# Fitting an antibody to a fungal ACB domain

This site mixes greasy and charged chemistry. A loop carrying M49 and F50 runs into a helix bearing L52, T53, K55 and K57, near a second helical stretch with D24, L27 and Y30. A binder must cover the hydrophobic side chains without stranding charges or backbone groups that lose their water.

The target is an ACB domain-containing protein from Dothideomycetes: MAPSAEFTKAADDSKKLKQKPNNDELLELYALYKIGNGEDISKVSKPGMFDLTGKAKYNAWQKEVEAGTSAADAQKKYVAKVKELQSKYGSN

The starting binder is an antibody Fv: VH: EVKLVESGGGLVAPGGSLKLSCAASGFTFSSYEFSWVRQTPEKRLEWVAYINRDSSKIYYPDTVKGRFTISRDNAKNTLYLQMSSLKSEDTAIYYCIRIEGYLGYWGQGTTLTVSS VL: DVLMTQTPLSLPVSLGDQASISCRSSQTLEDELGLIGLEWYLQKPGQSPKLLIYRVSKRYSGVPDRFSGSGSGTDFTLKISRVEAEDLGVYYCFQGLGKTATFGGGTKLEIK

Backbone model:
């Protein structure tokens, strides 16, 4: 499924925030982005024990997959989250 | 109750060898990854070995690579560290660690002293 | 290898004081998204190290809210808002990059 125009714009906008989001916000965006693009977690290797950020990303993605979030819903949630972060941090 | 009990530490001359054991109980041993971390007399912490559940991934830092070998026997619920070509800088308390996504459950440690 | 430098090496305090411990890495700990996995451990006297903080600022289960972590890039701080006797011990920062990992040299929190 092709990403919506709103989703594509939100992905660009997420890189233009005046302040960097915290780890939890970044992980939420990451998980929704992977699902929204239709990426298949079963096709990636689990990160190594000492890859601390890779483990966090994989676990956030896996948790969102287990929640049953569809690609379409992930795109909508991603857009909403980026708008929330723009309000919180400002945008360029 | 989760238990990790290290043993096999002692006094060894430089160049010598020693094998540490870590006996595990209170959990499904084969479901976990493990590490060895040592604490020097100066209180520095250094990881020295990692092993995954089926021993297919094993990692060492350069300081011990080629001298230390981690292994596990899932049937005996036991983790091992074979150490050879020991040096005075290997003197430390050695901890067996059950990995829980972080260095989460540490044994009480067994002490290695390398001295002439 | 990533070098982790902690300051101070020893931090004498009175109970009830605020304490601040610094950890600096020799290279950025941020990944391509800006995520950072830095952890803090406390080793109390006679005990093994225990996880306090993960991902820079998240308190592990059961850790009191007087502990807080912050930082970005190469500079990280652990703060204790009101030191209690049970907080005494050696604090270590910890990072992991792929197949290897490093601890900081430790900071001993002790009574004046």
């Amino acid at each position: 499924m092709a990403p919506s125009a709103e989703f594509t714009k939100a992905a660009d906008d997420s890189k233009k925030l005046k302040q960097k989001p915290n780890n939890d916000e970044l992980l939420e965006l990451y998980a929704l982005y992977k699902i929204g693009n239709g990426e298949d977690i079963s096709k990636v290797s689990k990160p190594g024990m000492f890859d601390l950020t890779g483990k966090a990303k994989y676990n956030a993605w896996q948790k969102e997959v287990e929640a049953g979030t569809s690609a379409a819903d992930a795109q909508k949630k991603y857009v909403a989250k980026v708008k929330e972060l723009q309000s919180k941090y400002g945008s360029n | 109750e989760v238990k990790l009990v290290e043993s096999g530490g002692g006094l060894v001359a430089p160049g010598g060898s020693l094998k540490l054991s870590c006996a595990a109980s209170g959990f499904t041993f084969s479901s976990y990854e493990f590490s060895w971390v040592r604490q020097t007399p100066e209180k520095r912490l250094e990881w020295v070995a990692y092993i995954n559940r089926d021993s297919s991934k094993i990692y060492y830092p350069d300081t011990v690579k080629g001298r230390f070998t981690i292994s596990r026997d899932n049937a005996k619920n036991t983790l091992y560290l074979q150490m050879s070509s020991l040096k005075s800088e290997d003197t430390a308390i050695y901890y067996c660690i059950r990995i829980e996504g972080y260095l989460g459950y540490w044994g009480q440690g067994t002490t290695l002293t390398v001295s002439s | 290898d990533v070098l982790m430098t902690q300051t101070p090496l020893s931090l004498p305090v009175s109970l009830g004081d605020q304490a601040s411990i610094s950890c600096r890495s020799s290279q950025t700990l941020e990944d391509e998204l800006g995520l950072i996995g830095l952890e803090w451990y406390l080793q109390k006297p006679g005990q093994s190290p225990k996880l306090l903080i993960y991902r820079v600022s998240k308190r592990y289960s059961g850790v009191p809210d007087r502990f807080s972590g912050s930082g970005s890039g190469t500079d990280f701080t652990l703060k204790i808002s009101r030191v209690e006797a049970e907080d005494l011990g050696v604090y270590y920062c910890f990072q992991g990059l792929g197949k290897t990992a490093t601890f900081g040299g430790g900071t001993k929190l002790e009574i004046k």

No binder here has been made or assayed; all structures and binding effects are computed. H: and L: mark the heavy and light chains, each numbered sequentially, and unprefixed residues belong to the target. The parent is the best design so far.

## 1. L:L35V

L:L35, in CDR-L1, rests against N23, L26, L27, T53 and K57. Shortening it to valine is predicted to leave binding about as it is. Valine keeps L26, L27 and T53, perhaps the contacts that matter most, while L:D31 loses its hydrogen bond to T53. The parent stays.

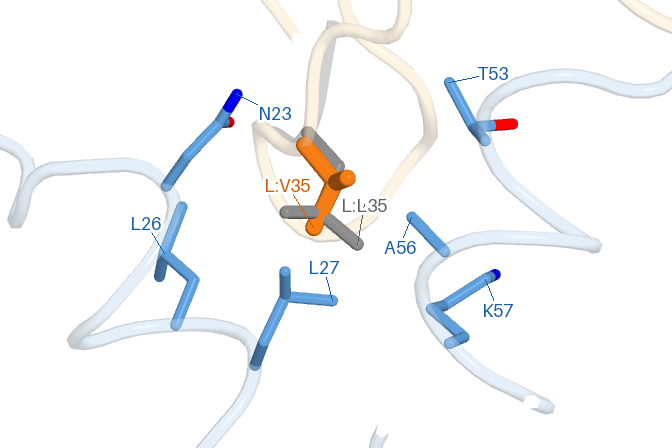
L:L35V near L26, L27 and T53, with the old side chain gray, the new one orange and target residues blue. Only one of the repeated predictions is pictured each time, with dashes for its possible hydrogen bonds; the text follows the consensus of the predictions, so the two can differ.

## 2. L:G96S

L:G96, in CDR-L3, only grazes F50, D51 and L52. With serine, the predicted interface is far worse than the parent's. Serine hydrogen-bonds to the F50 backbone and touches F50 and L52, but L:L97 and H:G101 lose backbone hydrogen bonds and L:F94 leaves F50. Even a small side chain seems to disturb the fit.

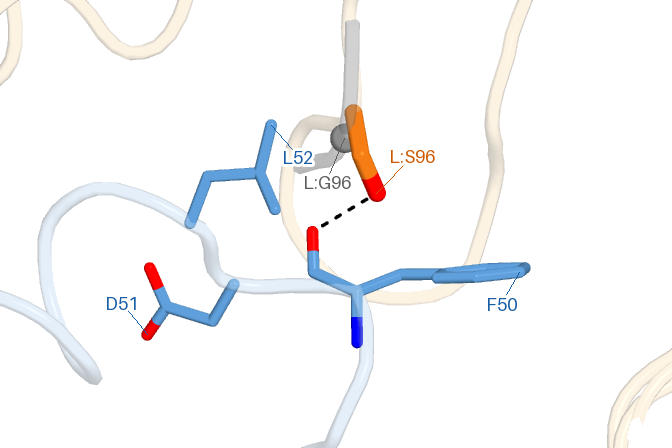
L:G96S with F50, D51 and L52.

## 3. L:L97G and L:G98K

These CDR-L3 residues pair backbone to backbone with F50 and D51, respectively. If both mutations are introduced, binding is predicted to stay about the same. L:G97 keeps its bond, which needs no side chain, and L:K98 trades its bond for packing on D51. K55 exchanges H:G101 for a salt bridge with H:E33. Neither mutation is kept.

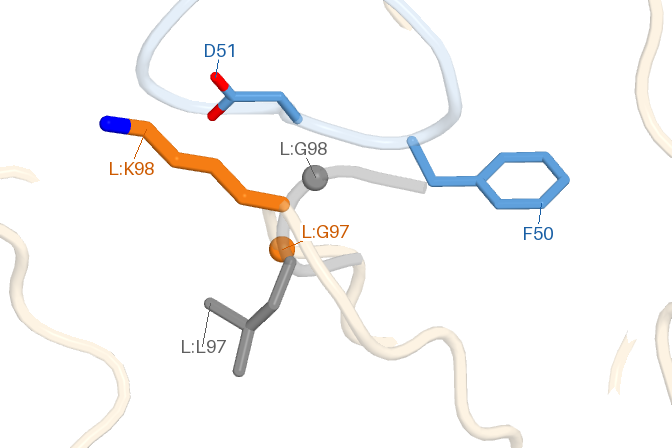
L:L97G and L:G98K with F50 and D51.

## 4. L:R55L

L:R55, in CDR-L2, forms a salt bridge with D24, touches L27 and hydrogen-bonds to N23 through backbone. Leucine is expected to raise affinity. The N23 bond survives, and the side chain now meets A56. Hydrophobic packing may be worth more than a second charge at D24, which L:K58 already serves. This design becomes the parent.

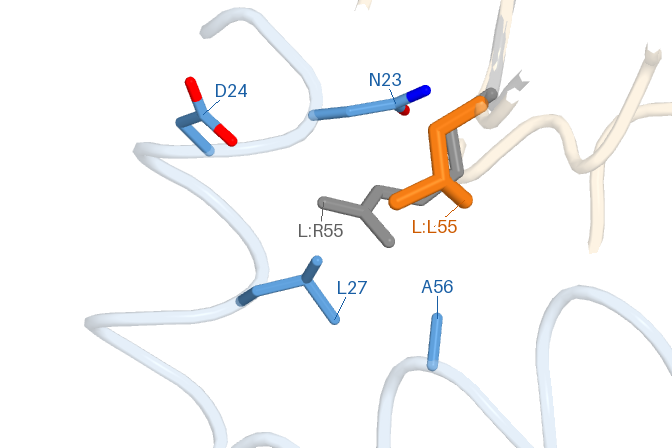
L:R55L with N23, D24, L27 and A56.

## 5. H:I99L

H:I99, in CDR-H3, lies against M49. The predicted effect of leucine on binding is negligible. It also contacts M49, whose flexible side chain can probably accommodate either isomer. The parent stays.

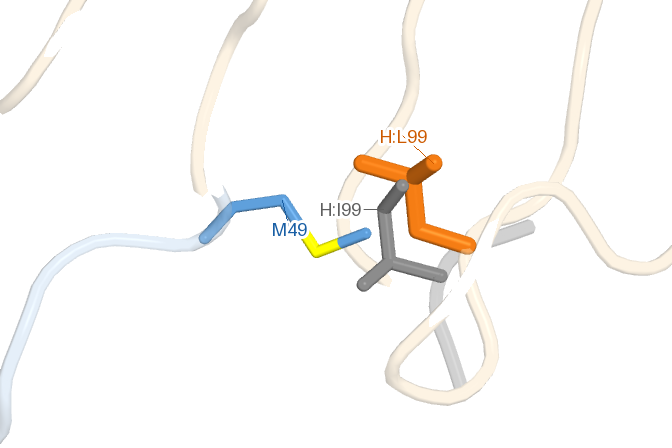
H:I99L beside M49.

## 6. L:L33G

L:L33, in CDR-L1, packs against Y30. With glycine, the modelled interface is worse than the parent's. Glycine merely brushes L26, and although H:Y50 gains contact with F50, that apparently cannot repay uncovering the Y30 ring.

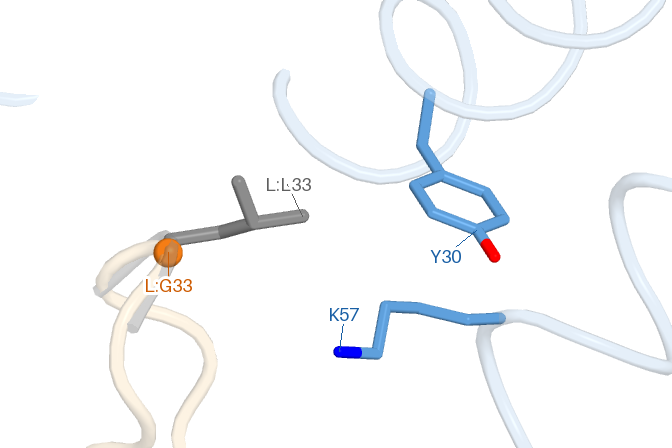
L:L33G with Y30 and K57.

## 7. H:L103V

H:L103, in CDR-H3, also touches M49. If valine replaces it, binding is predicted to weaken. Valine makes no lasting target contact, probably because it is one carbon too short to reach the methionine.

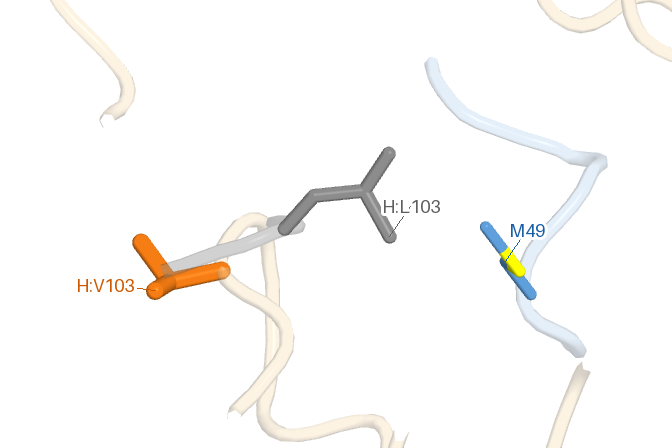
H:L103V beside M49.

## 8. H:Y50E

H:Y50, in CDR-H2, leans on M49. Glutamate is expected to leave affinity about intact. It contacts G48 and M49 and hydrogen-bonds to the M49 backbone. Around it, H:Y59 reaches F50 and L:G96 bonds to L52, while L:F94 and L:G98 release F50. Gains and losses seem to cancel, and tyrosine stays.

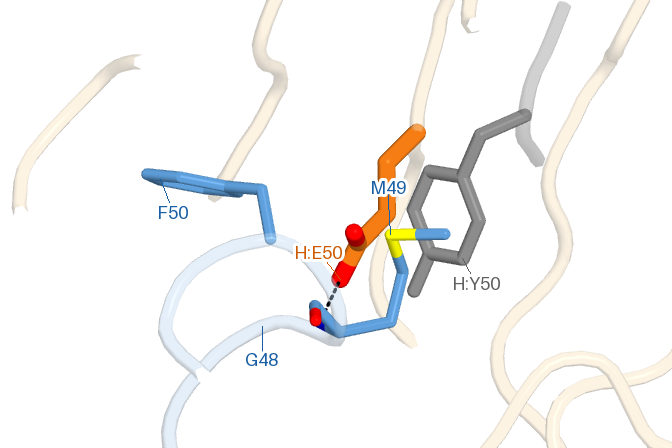
H:Y50E with G48, M49 and F50.

## 9. L:G96P

L:G96 again starts in only faint contact with F50, D51 and L52. Proline is predicted to weaken binding greatly. It packs on F50, but in CDR-L1, L:D31 stops packing on T53 and L:G34 loses its bond to K20. As with serine, added bulk may spoil the close approach, and proline also constrains the backbone.

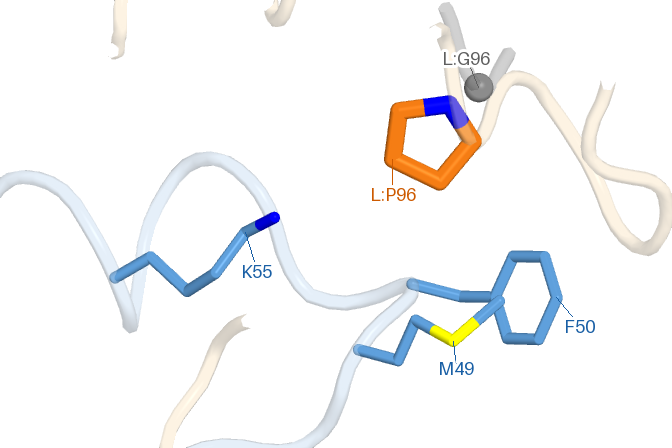
L:G96P with M49, F50 and K55, the old binder overlaid on the new pose.

## 10. L:D31Y

L:D31, in CDR-L1, touches and hydrogen-bonds to T53 and forms a salt bridge with K57. With tyrosine, the computed interface is far poorer than the parent's. The ring lands on L52 and the antibody shifts, gaining heavy-chain contacts but separating L:E32 from K57 and L:L33 from Y30. The small carboxylate probably anchors the whole loop.

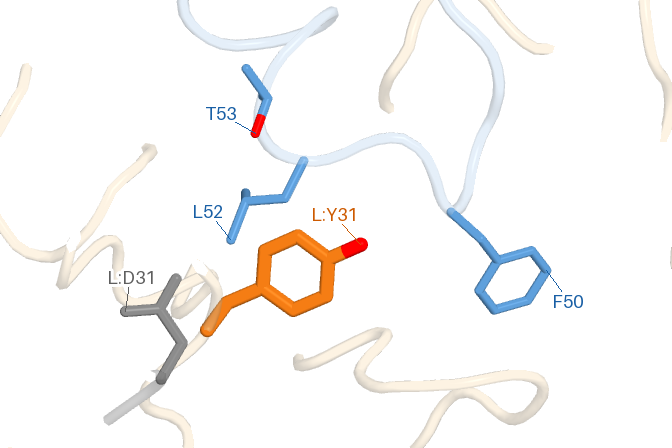
L:D31Y with F50, L52 and T53, the old binder overlaid on the new pose.

## 11. L:L35V

L:L35 still touches N23, L26, L27, T53 and K57, but the parent now carries L:R55L. If valine is introduced here, binding is predicted to improve. It again keeps L26, L27 and T53. This time L:D31 holds its hydrogen bond, L:E30 packs on K20, and L:G96 pairs with the L52 backbone.

The contrast with design 1 suggests that positions L:35 and L:55, both near N23 and L27, influence each other. This design becomes the parent.

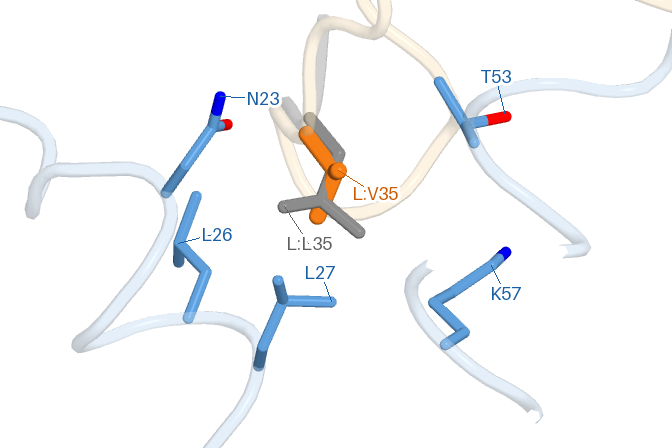
L:L35V with N23, L26, L27, T53 and K57.

## 12. L:G96M and L:G98H

These glycines make backbone hydrogen bonds to L52 and D51, respectively. The two mutations are expected to lower affinity sharply. Methionine spreads across M49 to L52 and histidine finds no stable partner; both backbone bonds disappear, and L:F94 leaves F50. Blame cannot be divided, though the result fits the earlier mutations of L:G96.

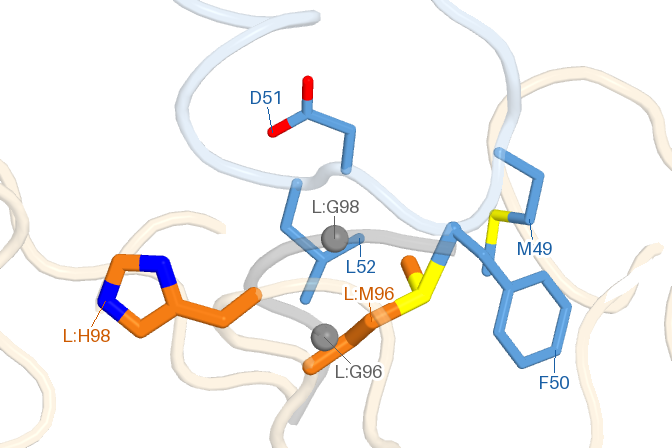
L:G96M and L:G98H with M49, F50, D51 and L52.

## 13. H:G104W and L:G37A

H:G104, in CDR-H3, has no persistent target contact, and L:G37, in CDR-L1, skims L52 and T53. Together, the mutations are predicted to strengthen binding. Alanine packs against L52 and T53, plausibly filling a small gap. Tryptophan stays off the target, so contacts cannot explain any part it plays. Neither is tried alone, and both enter the parent.

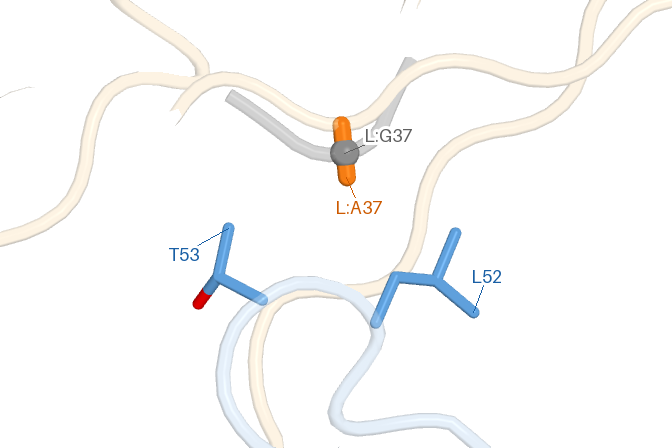
Close-up of L:G37A with L52 and T53.

## 14. L:D31N and L:G98H

L:D31 holds T53 and K57, while L:G98 now pairs with the F50 backbone. With both mutations, the predicted interface is far worse than the parent's. Asparagine just grazes L52, and histidine again has no partner. The pose moves, bringing CDR-H1 onto K46 and G48 and breaking the L:E32 salt bridge to K57. Losing the carboxylate could explain this, as in design 10, but histidine may contribute.

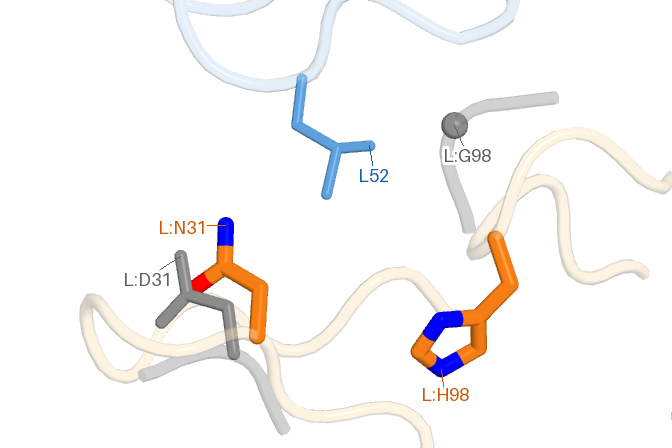
L:D31N and L:G98H with L52, the old binder overlaid on the new pose.

## 15. L:A101V

L:A101, in CDR-L3, sits against F50. If it grows to valine, binding is predicted to weaken. Valine still touches F50, but the ring gains H:Y50 and loses L:F94. The extra bulk may nudge it from a better seat.

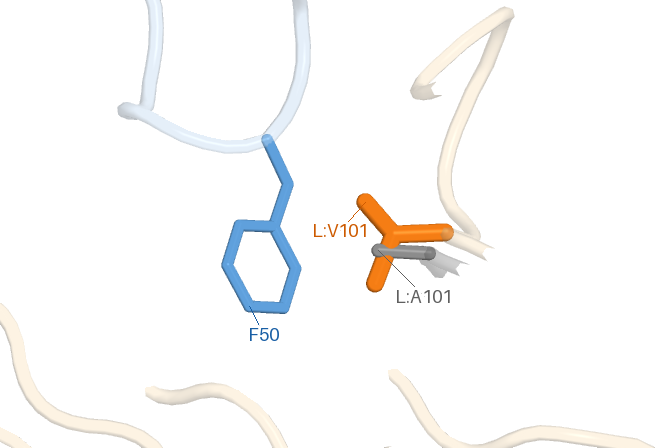
L:A101V beside F50.

## 16. H:I99V

H:I99 still contacts M49. Valine is expected to leave affinity roughly unchanged. It keeps that contact, and H:S35 joins in, perhaps compensating for the lost carbon. Isoleucine stays.

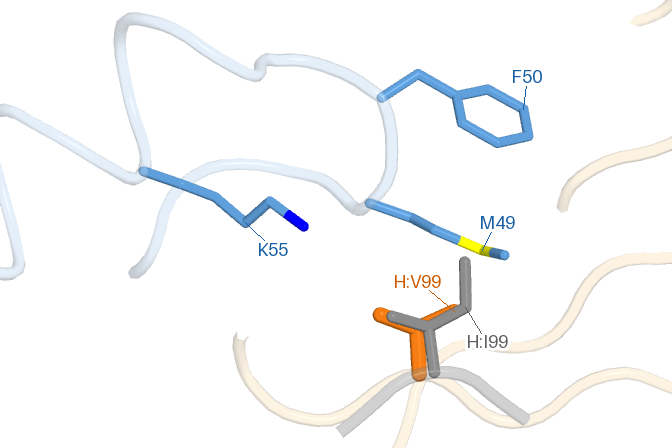
H:I99V with M49, F50 and K55.

## What this target wants

The best design is number 13, carrying L:R55L, L:L35V, L:G37A and H:G104W. Its interface is modelled with confidence, and it is predicted to bind far better than the starting antibody.

Its sequence is: VH: EVKLVESGGGLVAPGGSLKLSCAASGFTFSSYEFSWVRQTPEKRLEWVAYINRDSSKIYYPDTVKGRFTISRDNAKNTLYLQMSSLKSEDTAIYYCIRIEGYLWYWGQGTTLTVSS VL: DVLMTQTPLSLPVSLGDQASISCRSSQTLEDELGVIALEWYLQKPGQSPKLLIYLVSKRYSGVPDRFSGSGSGTDFTLKISRVEAEDLGVYYCFQGLGKTATFGGGTKLEIK

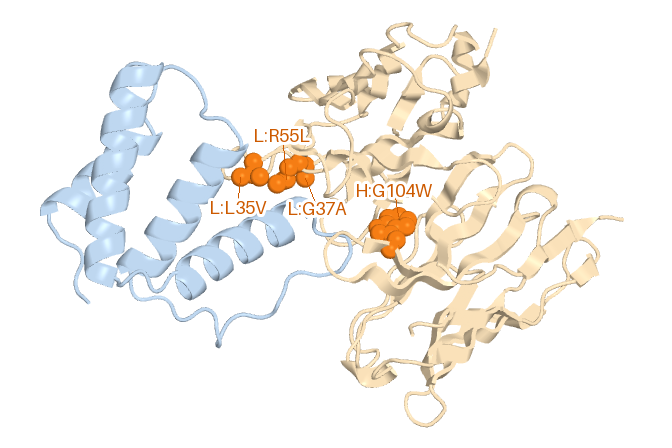
The final complex, with the target pale blue, the binder pale orange and side chains that differ from the start as orange spheres.

At the target's loop, the predictions favor a close backbone fit. L:96 to L:98 hydrogen-bond to F50 and L52, while H:W47, L:F94 and a small L:A101 surround the F50 ring. L:96 should stay glycine. M49 is more forgiving, accepting isoleucine, leucine or valine at H:99 and tyrosine or glutamate at H:50. Leucine is preferred over valine at H:103, although its M49 contact is not evident in the final model.

On the helices, the predictions favor hydrophobic side chains of measured size: leucine at L:33 for Y30, leucine at L:55 for A56 and, alongside it, valine at L:35 for L26 and L27. Alanine at L:37 fits against L52 and T53, though it is supported only together with H:W104.

Among the charges, aspartate at L:31 appears central, engaging T53 and K57. L:E30, L:E32 and L:K58 pair with K20, K57 and D24, but are never varied.

The predictions argue against replacing L:D31, adding bulk at L:96 or L:101, and removing the L:33 side chain. Histidine at L:98 is suspect but never isolated. A new contact is a poor bargain when it displaces the backbone bonds and salt bridges already in place.